The target is bacterial molybdopterin converting factor, subunit 1: MKIEIRLFATFREGRFKKEVWDLPEGTKVIDVLNRLGIKPEEIAILLVNGLDAEPDRVLKDGDYISLFPPVGGG

The starting antibody Fv is: VH: QVQLVQSGAEVKKPGASVKVSCKASGYNFTSSRINWMRQAPGQGLEWMGWIAPNVGATKYADKFQGRVTFTLDTSISTAYMELSRLRSDDTAVYYCARAIPMKPPGGYYWGQGTLVTVSS VL: DVVMTQSPLSLPVTLGQPASISCRSSQSVDDEEDLTFLHWYLQKPGQSPQLLIYKISNRASGVPDRFSGSGSGTDFTLKISRVEAEDVGVYYCMQESPFTATFGQGTKLEIK

Folding the sequences together gives this model.
Amino acid sequence: MKIEIRLFATFREGRFKKEVWDLPEGTKVIDVLNRLGIKPEEIAILLVNGLDAEPDRVLKDGDYISLFPPVGGG
Amino acid sequence: QVQLVQSGAEVKKPGASVKVSCKASGYNFTSSRINWMRQAPGQGLEWMGWIAPNVGATKYADKFQGRVTFTLDTSISTAYMELSRLRSDDTAVYYCARAIPMKPPGGYYWGQGTLVTVSS
Amino acid sequence: DVVMTQSPLSLPVTLGQPASISCRSSQSVDDEEDLTFLHWYLQKPGQSPQLLIYKISNRASGVPDRFSGSGSGTDFTLKISRVEAEDVGVYYCMQESPFTATFGQGTKLEIK
Repeated sequence: MKIEIRLFATFREGRFKKEVWDLPEGTKVIDVLNRLGIKPEEIAILLVNGLDAEPDRVLKDGDYISLFPPVGGG
Repeated sequence: QVQLVQSGAEVKKPGASVKVSCKASGYNFTSSRINWMRQAPGQGLEWMGWIAPNVGATKYADKFQGRVTFTLDTSISTAYMELSRLRSDDTAVYYCARAIPMKPPGGYYWGQGTLVTVSS
Repeated sequence: DVVMTQSPLSLPVTLGQPASISCRSSQSVDDEEDLTFLHWYLQKPGQSPQLLIYKISNRASGVPDRFSGSGSGTDFTLKISRVEAEDVGVYYCMQESPFTATFGQGTKLEIK
């Protein structure tokens, strides 16, 4: 299945702004976070298809994930 | 089943502060933001901001920036909203709310509301 | 923050007649990334707000088909094709993005 991953602010550093990954059926949000090297404790806003989501959410083909870190001082 | 249970009504004088609690149950407290909203008598709804329990990050609506503080006690799955330098126009019902996951956007689980009355 | 402006603020309607409520956003709701949404809520007396229309034009579960939403950019409309007694309450538009949410002032619908 194809999943779009959108990173914001400091999560982009050393990574990317937007990528599409081809992932196995049954992949969860937490599996994507682990592959990115991003812990749930580092995420202020975690969205799937623009909706607040939990790390244990099972992804579906065409889902898009958006990850925002805490806005430091900003 | 998701529940948000808020502290009881309060009466305050102008210039005081109030702290409203919101105890969450029925979901993983640290995985979802808690929103705070209010509604003055006969007035519309106002969004005040949110707190993300996993990181403690906050966002405050511009109107409340500098007067409101959101905090947490994750050991008891509870969020707090503290509003300082109270004025009579802060008299309102205050709600905590959590967006319903996996449903159409815009759906919320609401707390029962907490009436805060500010009068001299 | 975004400002949402509703018109009218008070809407007396004869039973069985159509009603229309407009909502204007200070910033476009157009979202290439599909992360900014416009919703409508109905708050009946003594109740918390209930979702009526999500993402401009989609009826929430259990909402009758006499309710419809339309619009784009900064201008949005909620229509009731035939007002019934149970439709009395305050209608809010609301714009949300990843960081913020903003309600309109509300439109009080009454049967005259």

All structures and binding effects described here are computed predictions, not measurements.

Round 1 changes H:Arg33 to Lys, H:Ala57 to Met and H:Pro105 to Trp (H: and L: mark the sequentially numbered heavy and light chains; unprefixed residues are the target's). Compared with the starting baseline, this binder loses predicted affinity and is set aside. Methionine reaches Val71, but lysine lacks arginine's salt bridge to Asp52, and tryptophan gives up proline's contact with Leu51. Either loss could be responsible.

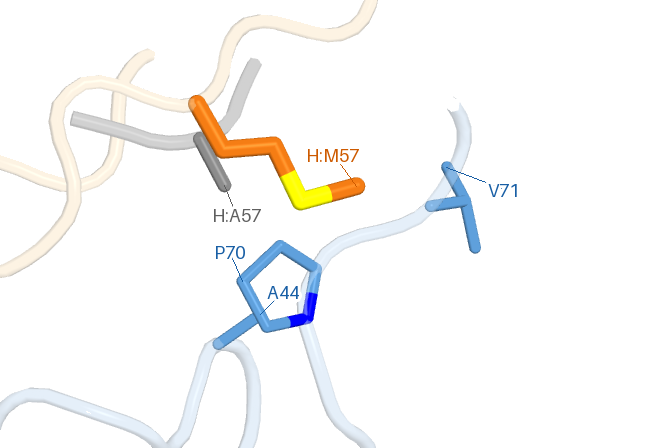
H:Ala57 to Met, with the old side chain gray, the new one orange, and target residues Ala44, Pro70 and Val71 blue. Throughout, dashed lines are the polar contacts of just the one model drawn; some don't hold up in repeat predictions, and the text doesn't count them.

Round 2 changes H:Asn54 to Leu, H:Val55 to Ser and H:Pro101 to Ile. What this produces is tighter predicted binding, and a new baseline. Leucine trades hydrogen bonds to the Pro40 and Ile43 backbone for nonpolar contact with Pro40 and Pro55. Serine takes over bonding to Ile43, and isoleucine rests against Asp52, which proline only grazed. No single change can be credited.

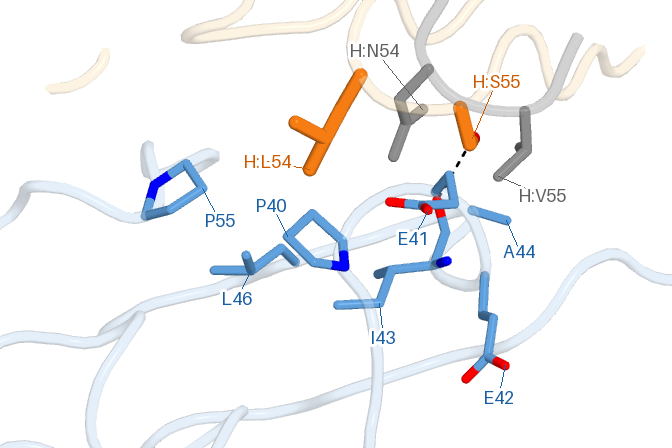
H:Val55 to Ser and H:Asn54 to Leu, near Pro40, Glu41, Ile43 and Pro55.

Round 3 changes H:Leu54 to Val and L:Leu35 to Ser. The pair appears highly detrimental to predicted binding and is dropped. Valine keeps Pro40 but misses Pro55, while serine loses Phe68 and hardly reaches Leu47. Both shorter side chains probably leave hydrophobic surface uncovered.

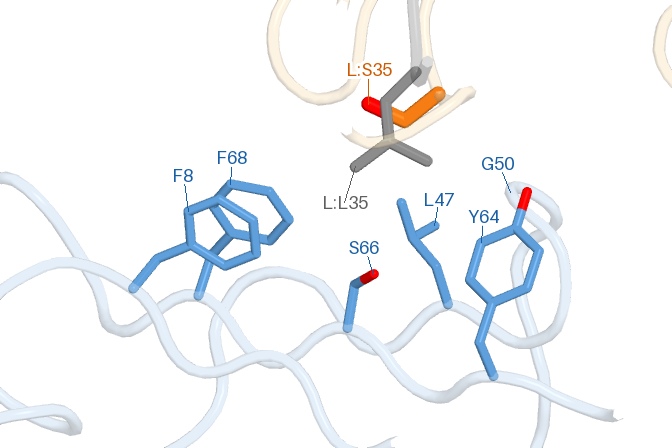
L:Leu35 to Ser, near Phe8, Leu47 and Phe68.

Round 4 changes H:Ser55 to Val and H:Lys103 to Asp. The verdict is improved predicted binding, and both enter the baseline. In a shifted pose, the restored valine exchanges serine's hydrogen bond for packing that extends to Ala44 and Pro70. Where lysine merely brushed Leu51, aspartate meets Val48 and Leu51, bonds backbone to backbone with Asp52, and forms a salt bridge with Arg57, suggesting that negative charge suits this spot.

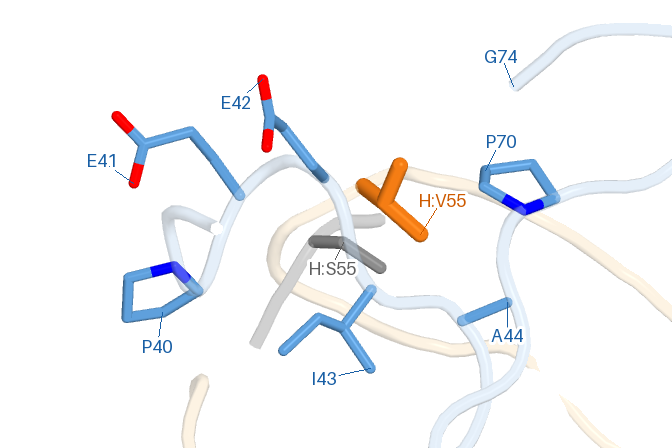
H:Ser55 to Val, near Glu41, Ile43, Ala44 and Pro70.

Round 5 changes L:Pro98 to Leu. Grafting this onto the baseline leaves its modelled grip about the same, so proline stays. Leucine keeps Phe68 and swaps Leu47 for Ile45, apparently an even exchange of hydrophobic partners.

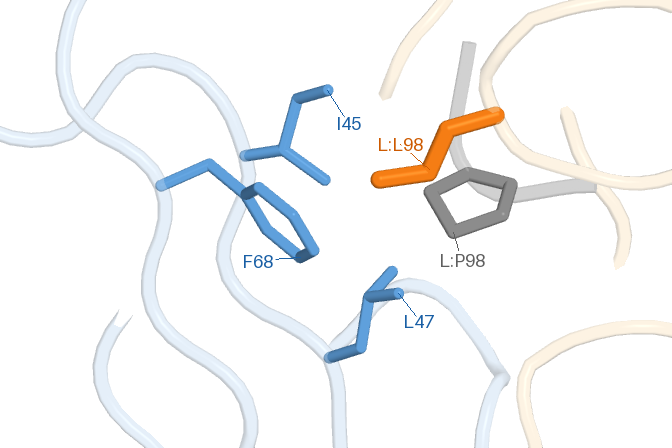
L:Pro98 to Leu, beside Ile45, Leu47 and Phe68.

Round 6 changes H:Asp103 to Tyr. In this variant, predicted binding is weaker than in the baseline, which keeps aspartate. The bulky, neutral ring only skims Asn49 and Leu51, losing the Arg57 salt bridge and the Asp52 backbone bond. Tested alone, this change supports a role for the aspartate itself.

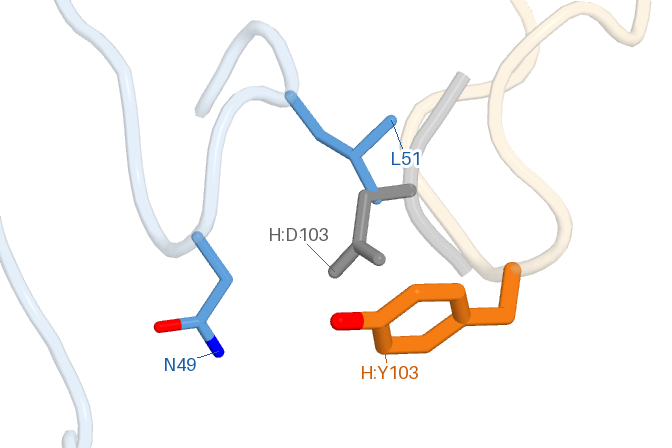
H:Asp103 to Tyr near Asn49 and Leu51, with the old binder laid onto the new pose.

Round 7 changes H:Leu54 to Arg, H:Val55 to Thr and H:Ala99 to Leu. Against the baseline, this binder shows a large loss of predicted affinity and is discarded. Arginine finds a salt bridge with Glu54 but leaves Pro40 and Glu41. Threonine holds none of valine's contacts, and H:Leu99 loses alanine's contact with Asp52. The new charge pair seems unable to repay so much lost packing.

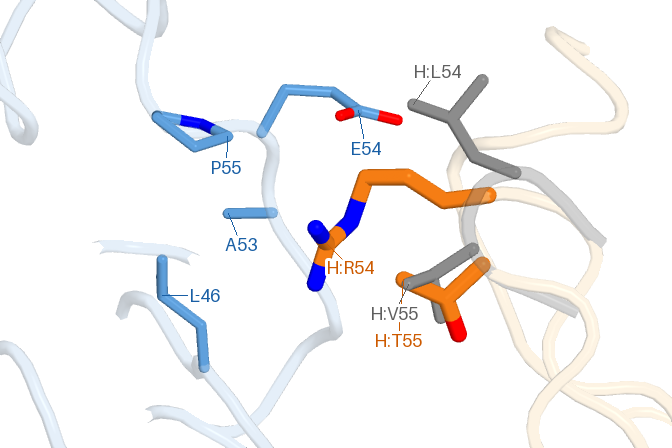
H:Val55 to Thr and H:Leu54 to Arg near Glu54 and Pro55, with the old binder laid onto the new pose.

Round 8 changes H:Gly56 to Ala, L:Leu35 to Val and L:Pro98 to Leu. What results is far weaker predicted binding, so the baseline stands. The pose shifts, valine loses leucine's contact with Phe8, and alanine finds no stable partner. Since L:Pro98 to Leu is neutral alone, suspicion falls on the other changes or on the combination.

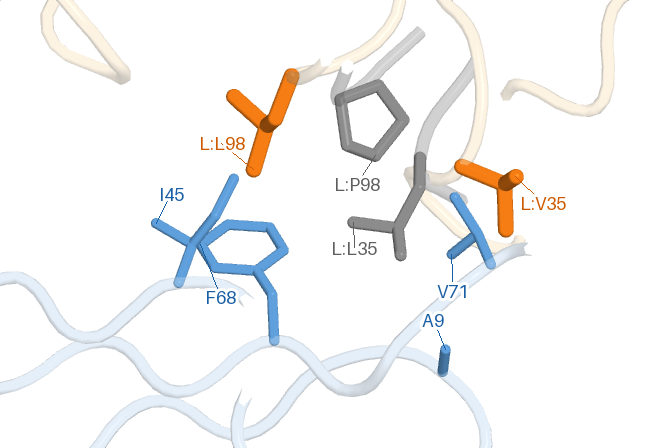
L:Leu35 to Val and L:Pro98 to Leu near Ile45 and Phe68, with the old binder laid onto the new pose.

Round 9 changes H:Ser31 to Lys, H:Ala57 to Leu and L:Glu33 to Gln. The set appears inconsequential for predicted binding and is not kept. Lysine adds salt bridges to Glu54 and Asp56, leucine settles against Pro70, and glutamine reaches Phe8. However, H:Val55 loses Glu41 and Ile43, so gains and losses may cancel.

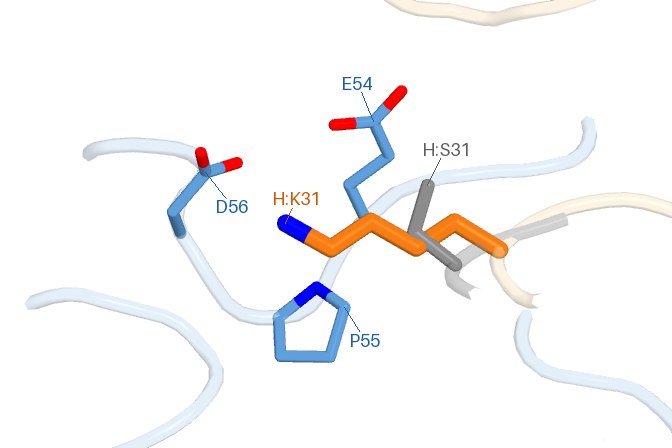
H:Ser31 to Lys, beside Glu54, Pro55 and Asp56.

Round 10 changes H:Arg98 to Lys. The computed verdict is reduced binding, and arginine stays. Both residues form a salt bridge with Glu54, so that contact does not explain the result. Nearby H:Ile101 and H:Met102 rearrange their contacts, suggesting an indirect effect on the loop.

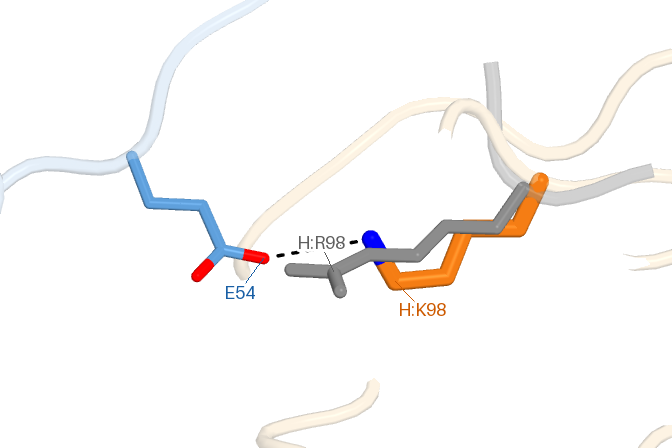
H:Arg98 to Lys, beside Glu54.

Round 11 changes H:Ser31 to Asp. Placing this on the baseline greatly loosens its predicted grip, so serine remains. Serine lies against Glu54, whereas the variant adopts a different pose in which aspartate only grazes Leu51. Repulsion from Glu54 and Asp56 is a plausible cause, consistent with the tolerance of lysine in round 9.

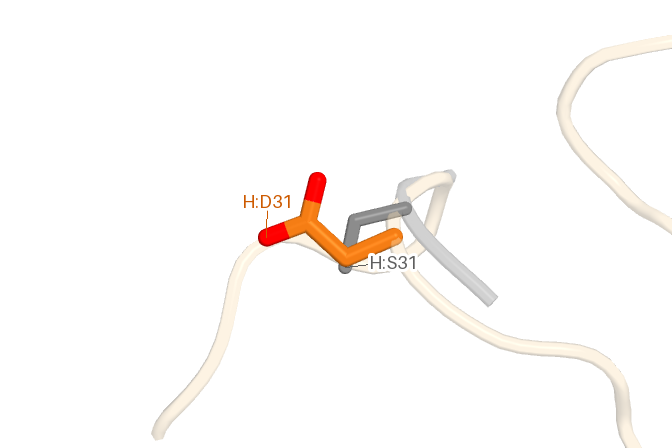
H:Ser31 to Asp, with the old binder laid onto the new pose and no target residue close enough to draw.

Round 12 changes H:Arg33 to His, H:Asp103 to Gln and L:Leu35 to His. In this variant, the modelled association is far weaker than in the baseline, and nothing is kept. The complex cannot be placed reliably, so its contacts are unknown. The replaced residues supplied salt bridges to Asp52 and Arg57 and packing against Phe8, probably too much to surrender together.

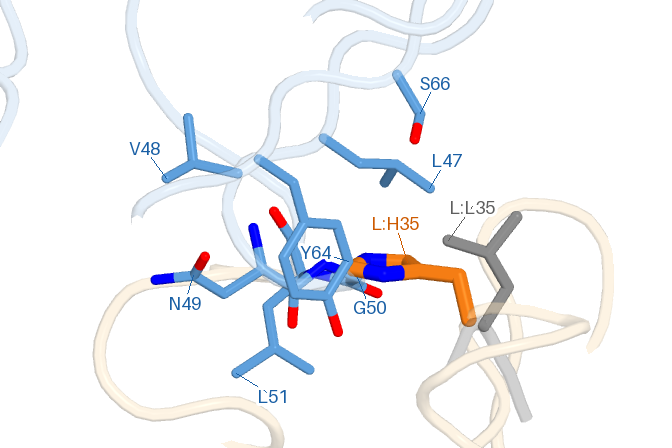
L:Leu35 to His near Leu47, Tyr64 and Ser66, with the variant laid onto the earlier design's pose.

Round 13 changes L:Glu33 to Asp. Compared with the baseline, this binder gains predicted affinity and takes its place. Aspartate keeps the charge and the backbone hydrogen bond to Arg6 while adding contact with Phe8. Elsewhere, H:Ser32 and the H:Arg33 backbone engage Asp52, though H:Arg98 loses its salt bridge. The shorter side chain may fit better, but similar gains accompany the neutral round 9, so contacts are only a partial explanation.

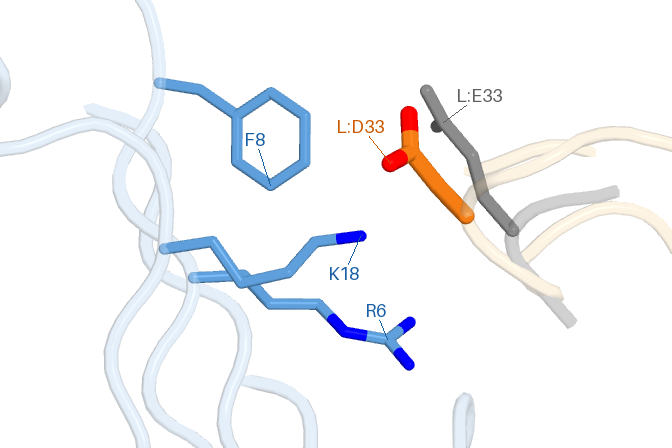
L:Glu33 to Asp, near Arg6, Phe8 and Lys18.

Round 14 changes H:Ala52 to Gly and L:Phe99 to Val. What these produce is much weaker predicted binding, and both are dropped. Phenylalanine covers Ile45 and Phe68, whereas valine scarcely reaches Ile45. Glycine loses only a marginal contact with Ala44, making the missing ring the likelier cause, although added loop flexibility could contribute.

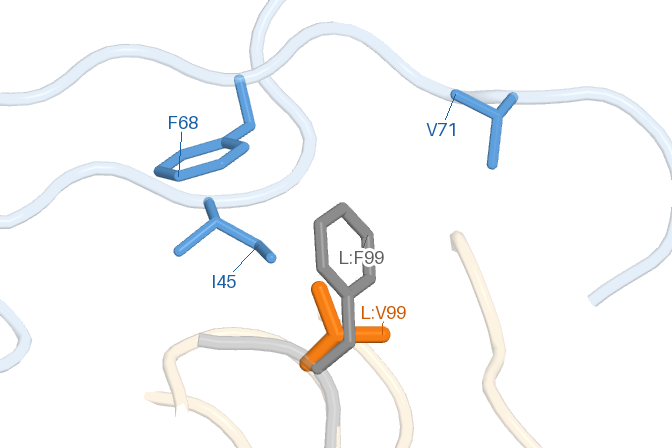
L:Phe99 to Val, near Ile45, Phe68 and Val71.

Round 15 changes L:Phe99 to Tyr. This appears to make little difference to predicted binding, so phenylalanine stays. Tyrosine retains Ile45 and Phe68 and also touches Val71, suggesting that either aromatic ring serves this patch.

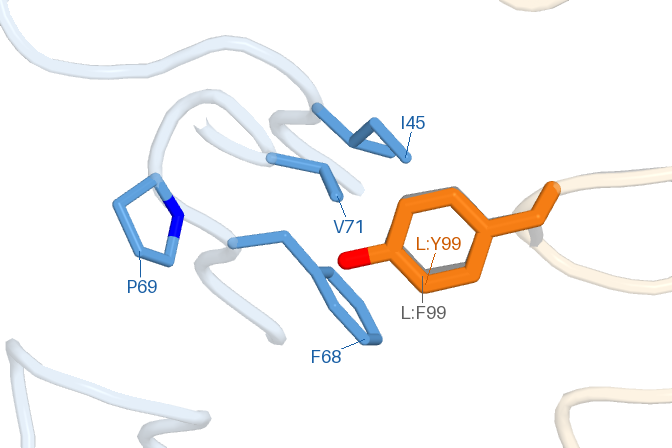
L:Phe99 to Tyr, near Ile45, Phe68, Pro69 and Val71.

The best design overall is the round 13 baseline, predicted to bind far better than the start. It carries H:Asn54 to Leu, H:Pro101 to Ile, H:Lys103 to Asp and L:Glu33 to Asp.

Its sequence is: VH: QVQLVQSGAEVKKPGASVKVSCKASGYNFTSSRINWMRQAPGQGLEWMGWIAPLVGATKYADKFQGRVTFTLDTSISTAYMELSRLRSDDTAVYYCARAIIMDPPGGYYWGQGTLVTVSS VL: DVVMTQSPLSLPVTLGQPASISCRSSQSVDDEDDLTFLHWYLQKPGQSPQLLIYKISNRASGVPDRFSGSGSGTDFTLKISRVEAEDVGVYYCMQESPFTATFGQGTKLEIK

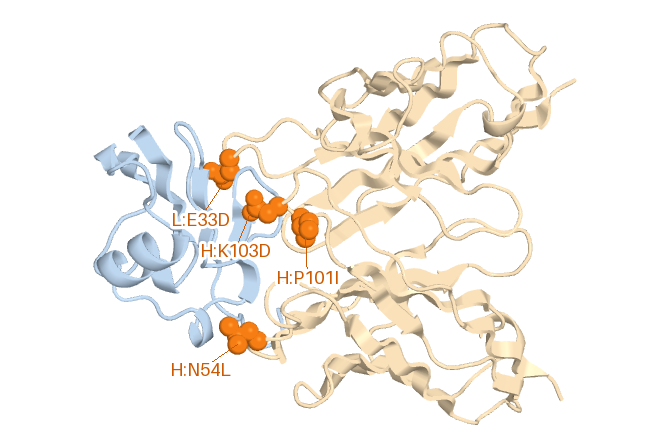
The final complex, with the target pale blue, the binder pale orange, and side chains that differ from the start as orange spheres.

For this target, the predictions favor matched charges beside well-covered hydrophobic patches. The preferred charged residues are H:Arg33 facing Asp52, H:Asp103 facing Arg57 and a short aspartate at L:33 near Arg6 and Phe8, with arginine over lysine at H:98. Backbone bonds from H:Ile100 and H:Met102 also hold Asp52. The favored packing uses H:Leu54 against Pro40, H:Val55 against Ala44 and Pro70, L:Leu35 against Phe8 and Phe68, and an aromatic ring at L:99 over Ile45 and Phe68.

The predictions argue against negative charge at H:31 and tyrosine at H:103. On the less direct evidence of combined changes, they also discourage replacing H:Arg33 or shortening the hydrophobic side chains at H:54, L:35 and L:99.